Antibody substitutions against a Flavobacteriaceae carboxypeptidase regulatory-like domain-containing protein

The surface this antibody Fv covers is mostly loops, with a few strand residues alongside. It offers aromatic and aliphatic side chains, exposed backbone and several charged groups. The target is a carboxypeptidase regulatory-like domain-containing protein from Flavobacteriaceae, possibly just one domain of it. All structures here are predicted, and the binding outcomes are computed from them rather than measured.

Target sequence: MMKKLILLLCLALVSCDFNDGSNDDDLVCTAQFVYGLVVTVKDASTGEDLEGVTITAIDGEYEETLMESGPGPVVYLGAGERPGNYTLTIQKEGFQTIVSTFINVTADVCHVVPQELSFNLQPN

Starting design: VH: QVQLVQSGAEVKKPGASVKVSCKASGYTFTYDPIHWVRQAPGQGLEWMGYIHMGKGYKSYHQNFKDRVTMTRDTSISTAYMELSRLRSDDTAVYYCARFSPQPGGGYGMDIWGQGTTVTVSS VL: DIVMSQSPSSLSASVGDRVTITCKSSQSLDDYFLPITNLAWYQQKPGKSPKLLIYWASRRASGVPDRFSGSGSGTDFTLTISSLQPEDFATYYCQQSGDEITFGQGTKLEIK

Numbering is sequential along each chain. Binder residues are marked heavy or light, and unmarked residues belong to the target. Each candidate is built on and compared with the baseline, the best design so far, which is initially the starting design.

1. Is the effect of heavy Y107->I + light E100->R on affinity positive, negative, or null? Prediction: Negative. The tyrosine lies against Y35 and M67, whereas isoleucine reaches only Y35. Light position 100 grazes A31 with either charge. Reduced packing may matter, but its effect cannot be separated from the charge reversal. Neither substitution is kept.

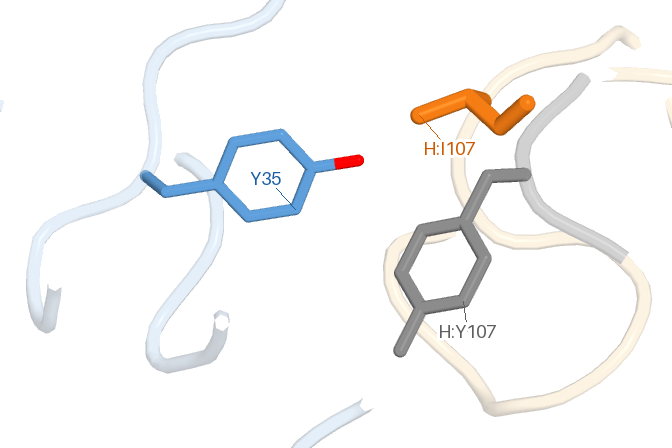
Heavy Y107->I near Y35, with the old binder laid onto the new pose, the old side chain gray, the new one orange and the target blue. Each close-up shows one of several predicted models, with close polar atoms joined by dashes; the text counts only contacts that most of the models share.

2. Can heavy P33->E + light R59->L be regarded as beneficial for engaging the target? Prediction: No, it is detrimental. The proline rests on F33 and E81, while glutamate brings a negative charge close to the acidic E81. Leucine cannot make the arginine's hydrogen bonds to the E68 and S69 backbone, and heavy Y57 loses its bond to D108. Both repulsion and lost bonds plausibly contribute. The baseline stays.

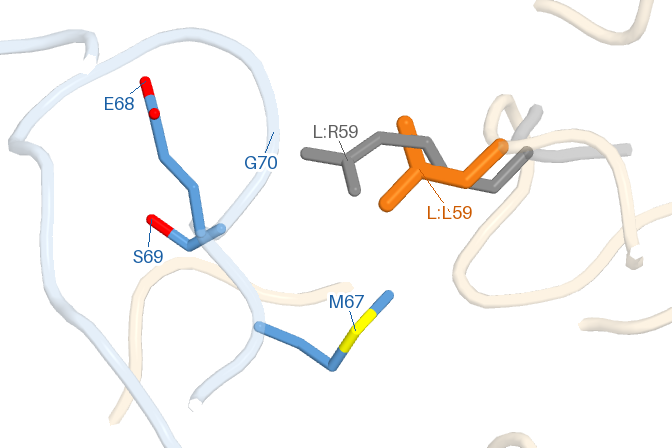
Light R59->L with M67, E68, S69 and G70.

3. Would heavy P33->L + light I36->Y make a stronger or a weaker binder? Prediction: Much weaker, it seems. Leucine keeps the proline's contact with F33 but not E81. Tyrosine preserves packing against Y35 and L77 and adds a hydrogen bond to the F33 backbone. However, light L34 loses Y35 and V38, and heavy Y57 loses its bond to D108, suggesting that the added bulk disturbs the fit. The pair is dropped.

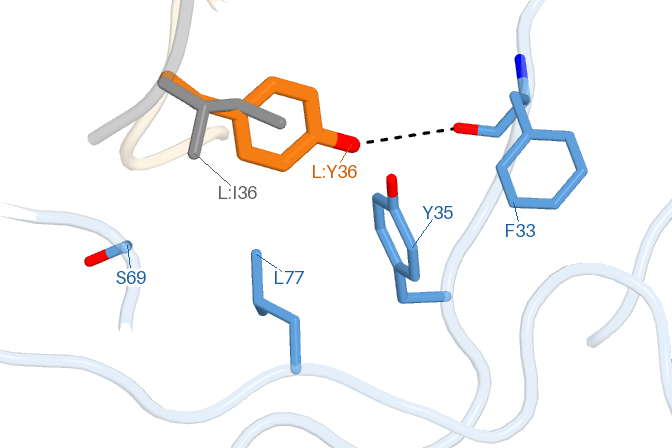
Light I36->Y with F33, Y35, S69 and L77.

4. Would heavy F99->Y + heavy Y107->F help or hurt the interaction? Prediction: Neither, really. Heavy position 99 stays against F33, heavy position 107 keeps Y35 while trading M67 for F33, and light R59 loses its bond to S69. Both substituted positions remain aromatic, which may explain the tolerance. The baseline is unchanged.

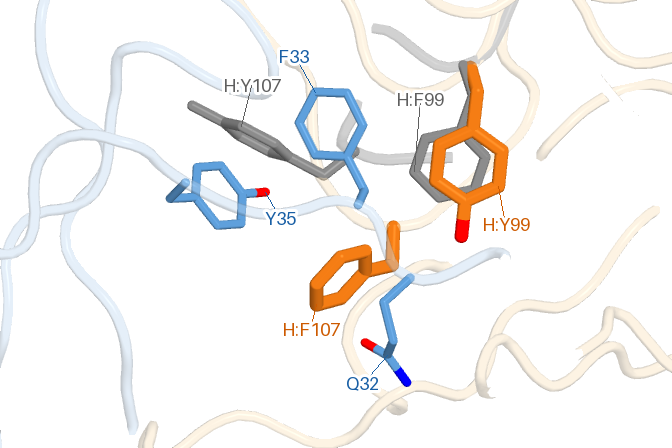
Heavy F99->Y + heavy Y107->F near Q32, F33 and Y35, with the old binder laid onto the new pose.

5. Claim: the heavy S59->T + light I101->F candidate and the baseline bind about equally. True or false? Prediction: False; the candidate binds worse. Threonine keeps the serine's hydrogen bond to the C29 backbone, adds one to T30 and nestles against C29 through A31. Phenylalanine, like isoleucine, meets A31. Elsewhere the heavy chain gains contacts with D25 and L27, while heavy P101 leaves F33. These changes, mostly gains, do not explain the decline. Neither substitution is kept.

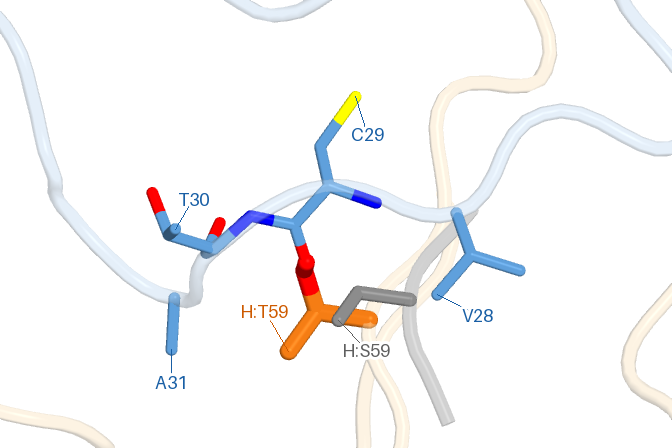
Heavy S59->T with V28, C29, T30 and A31.

6. Is the effect of heavy Y31->R + heavy S59->M on affinity positive, negative, or null? Prediction: Negative. Arginine replaces a ring lying against R82, putting two positive charges together. Methionine touches T30 but lacks the hydroxyl that bonds to the C29 backbone, and heavy P33 loses F33. Either substitution could be responsible, and the baseline stays.

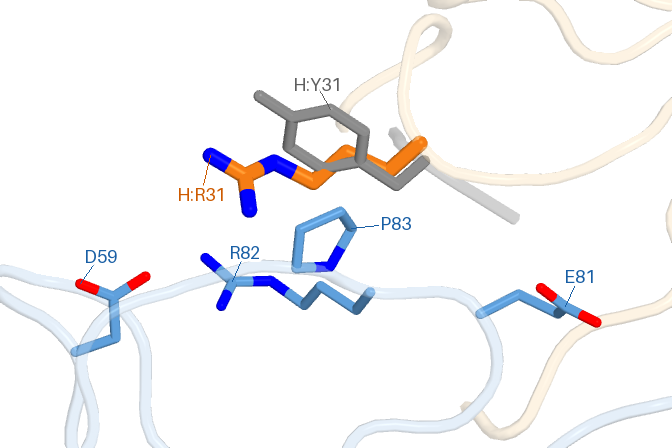
Heavy Y31->R with D59, E81, R82 and P83.

7. Can heavy F99->P + light Y55->F be regarded as beneficial for engaging the target? Prediction: Yes, it is beneficial. Proline retains the contact with F33, although heavy P101 loses its own. In the light framework, phenylalanine settles against M67, which the tyrosine only brushes. Proline may stiffen CDR-H3, and removing a hydroxyl may suit the nonpolar methionine, but neither substitution is tested alone. Both enter the baseline.

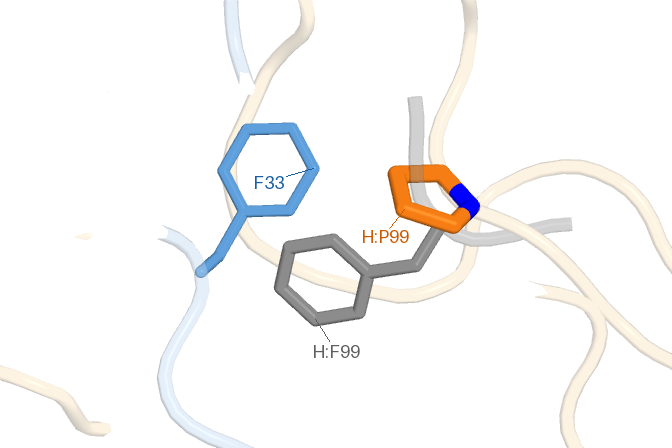
Heavy F99->P beside F33.

8. Would heavy G104->Y help or hurt the interaction? Prediction: Neither, really. Glycine scarcely reaches M67, while tyrosine presses against it. The extra contact may add little because light F55 already covers that methionine. The substitution is not kept.

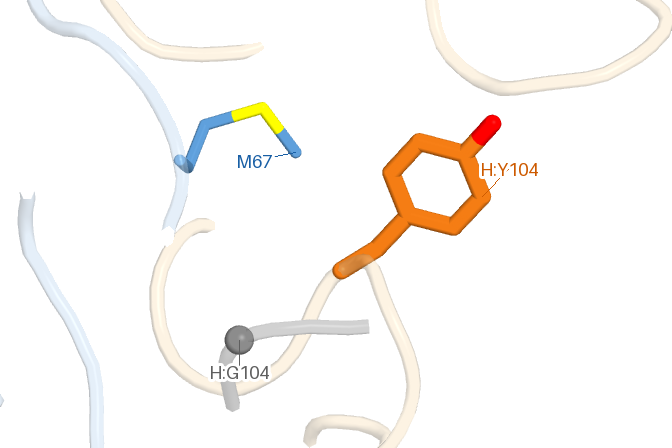
Heavy G104->Y near M67, with the old binder laid onto the new pose.

9. Would heavy P101->K + light W56->N make a stronger or a weaker binder? Prediction: Much weaker, it seems. The tryptophan hydrogen-bonds to Y35 and covers M67, S69 and L77, whereas the small, polar asparagine merely skims M67. Lysine loses the proline's backbone hydrogen bond to Y62 and finds no lasting partner. The pose shifts and, despite some new contacts, light I36 leaves L77 and light F55 leaves M67. Losing the large ring is a likely cause, though not an isolated one. The baseline stays.

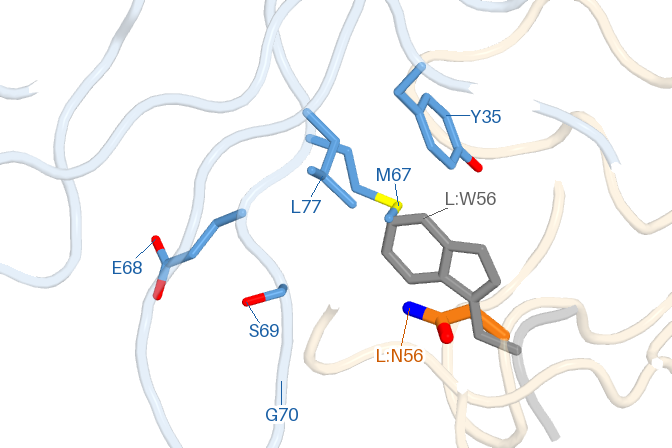
Light W56->N with Y35, M67, S69 and L77.

10. Claim: the light P35->G candidate and the baseline bind about equally. True or false? Prediction: False; the candidate binds better. The proline's packing against P73 and V75 gives way to a backbone-to-backbone hydrogen bond with G70, and the light L34 backbone gains a bond to S69. Glycine's flexibility probably lets CDR-L1 align with this target loop. The substitution joins the baseline.

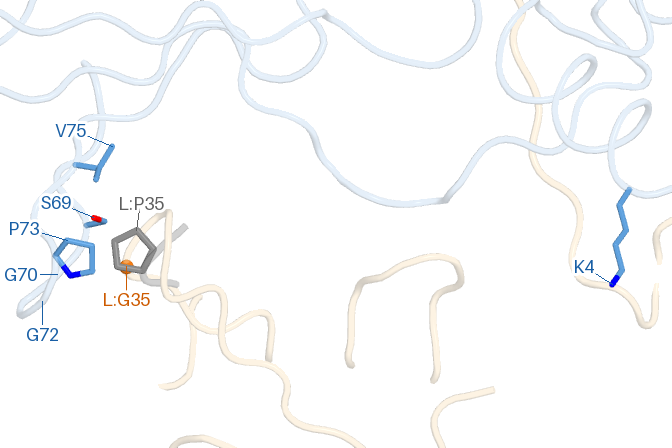
Light P35->G with S69, G70, P73 and V75.

11. Is the effect of heavy Y57->S on affinity positive, negative, or null? Prediction: Null. Tyrosine bonds to the D108 backbone and lies along D108, V109 and C110. Serine gives up that packing and bonds to the V109 backbone instead, suggesting that a hydroxyl suffices here. The baseline is unchanged.

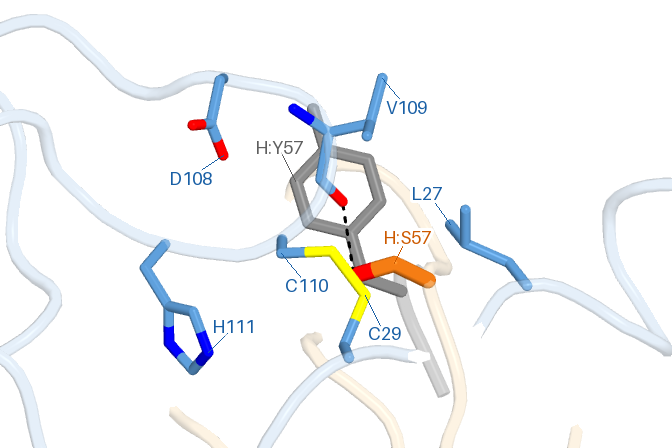
Heavy Y57->S with D108, V109, C110 and H111.

12. Can heavy Y57->S + light E100->T be regarded as beneficial for engaging the target? Prediction: No, it is inconsequential. Serine again replaces the tyrosine's contacts with a bond to the V109 backbone, now also leaning on that residue. Threonine, like glutamate, hardly meets A31. Heavy K55 gains contact with A107, and light W56 with S69, without evident benefit. The pair is not kept.

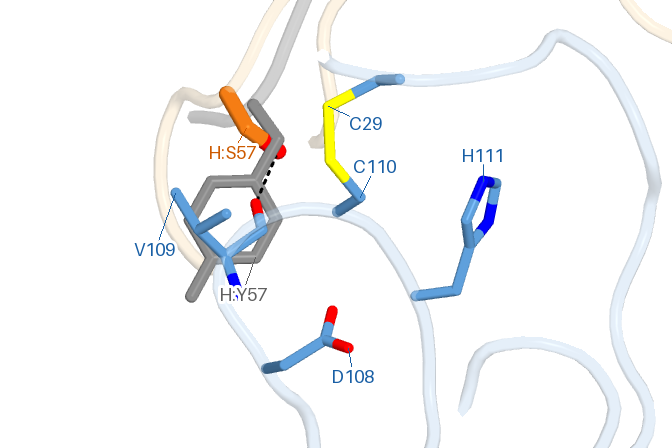
Heavy Y57->S with C29, D108, V109 and C110.

13. Would light E100->T alone make a stronger or a weaker binder? Prediction: Neither; it seems equivalent. Both side chains only graze A31, so the negative charge appears dispensable at this peripheral position. The baseline stays.

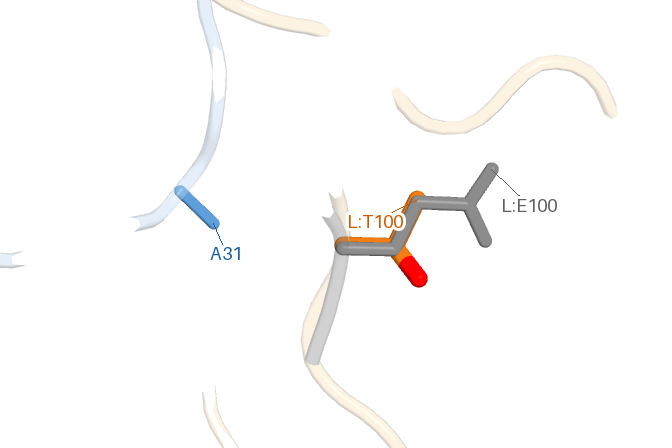
Light E100->T near A31.

14. Would heavy Y57->D + light N38->G help or hurt the interaction? Prediction: Hurt, and badly. Aspartate loses the tyrosine's hydrogen bond and packing, leaving faint contact with C29, V109 and C110. Unlike tyrosine or serine, its charged side chain cannot donate a hydrogen bond, and it may be repelled by D108. Light position 38 has no consistent target contact either way, but glycine could loosen CDR-L1, so the cause remains uncertain. Both are dropped.

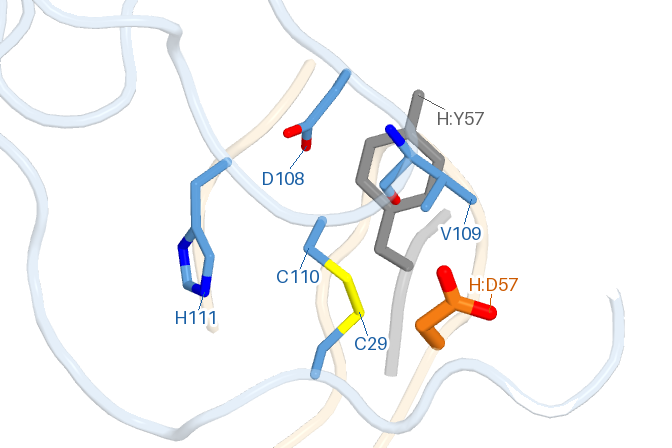
Heavy Y57->D with C29, D108, V109 and C110.

15. Claim: the heavy K55->L + heavy Y57->S candidate and the baseline bind about equally. True or false? Prediction: False; the candidate binds better. Lysine has no stable partner, whereas leucine sits against A107 and H111. Serine touches C110 and bonds to its backbone in place of the tyrosine's bond to D108. Since the serine alone is neutral, the gain probably comes from leucine's nonpolar packing, at least in this pairing. Both enter the baseline.

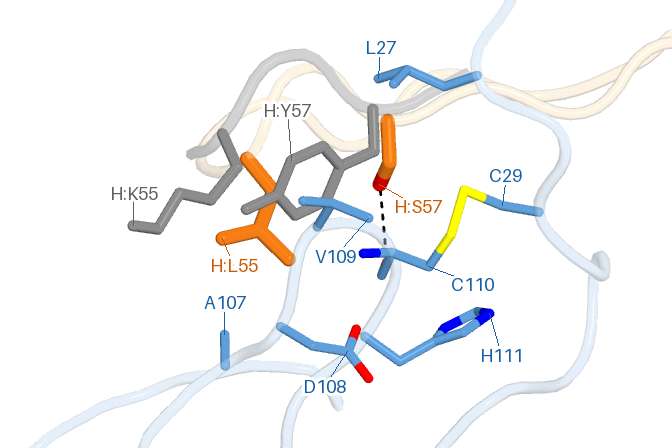
Heavy K55->L + heavy Y57->S with A107, D108, C110 and H111.

16. Is the effect of light Y32->V on affinity positive, negative, or null? Prediction: Null. Tyrosine and valine each make only glancing contact with P73, so there is apparently little to lose by removing the ring. The substitution is not kept.

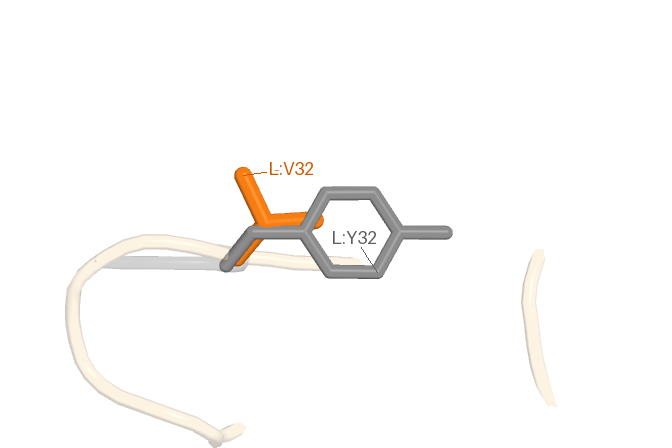
Light Y32->V, with no target residue close enough to draw.

The best design overall is candidate 15, which carries heavy K55->L + heavy Y57->S + heavy F99->P + light P35->G + light Y55->F. It is predicted to bind far better than the starting design, and its interface is modelled with confidence.

Final design: VH: QVQLVQSGAEVKKPGASVKVSCKASGYTFTYDPIHWVRQAPGQGLEWMGYIHMGLGSKSYHQNFKDRVTMTRDTSISTAYMELSRLRSDDTAVYYCARPSPQPGGGYGMDIWGQGTTVTVSS VL: DIVMSQSPSSLSASVGDRVTITCKSSQSLDDYFLGITNLAWYQQKPGKSPKLLIFWASRRASGVPDRFSGSGSGTDFTLTISSLQPEDFATYYCQQSGDEITFGQGTKLEIK

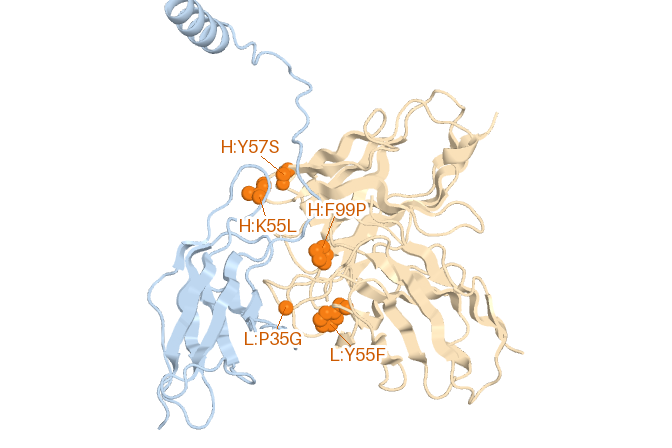
The final complex, with the target pale blue, the binder pale orange and side chains that differ from the start as orange spheres.

The predictions favor nonpolar cover for the target's exposed side chains: heavy P33, P99 and Y107 around F33, light L34 on Y35, V38 and L77, light F55 and W56 at M67, and heavy L55 against A107 and H111. They also favor hydrogen bonds to loop backbone, supplied by hydroxyls at heavy positions 50, 57 and 59, by heavy H52 and light R59, and by a flexible glycine at light position 35. Extra bulk at heavy position 104 brings no computed benefit, nor does trimming light positions 32 or 100.

The warnings are less certain, because each comes from paired substitutions. The predictions disfavor like charges beside E81 or R82, aspartate near D108, larger side chains at heavy positions 33 and 59 or light positions 36 and 101, and giving up light R59 or the broad ring of light W56.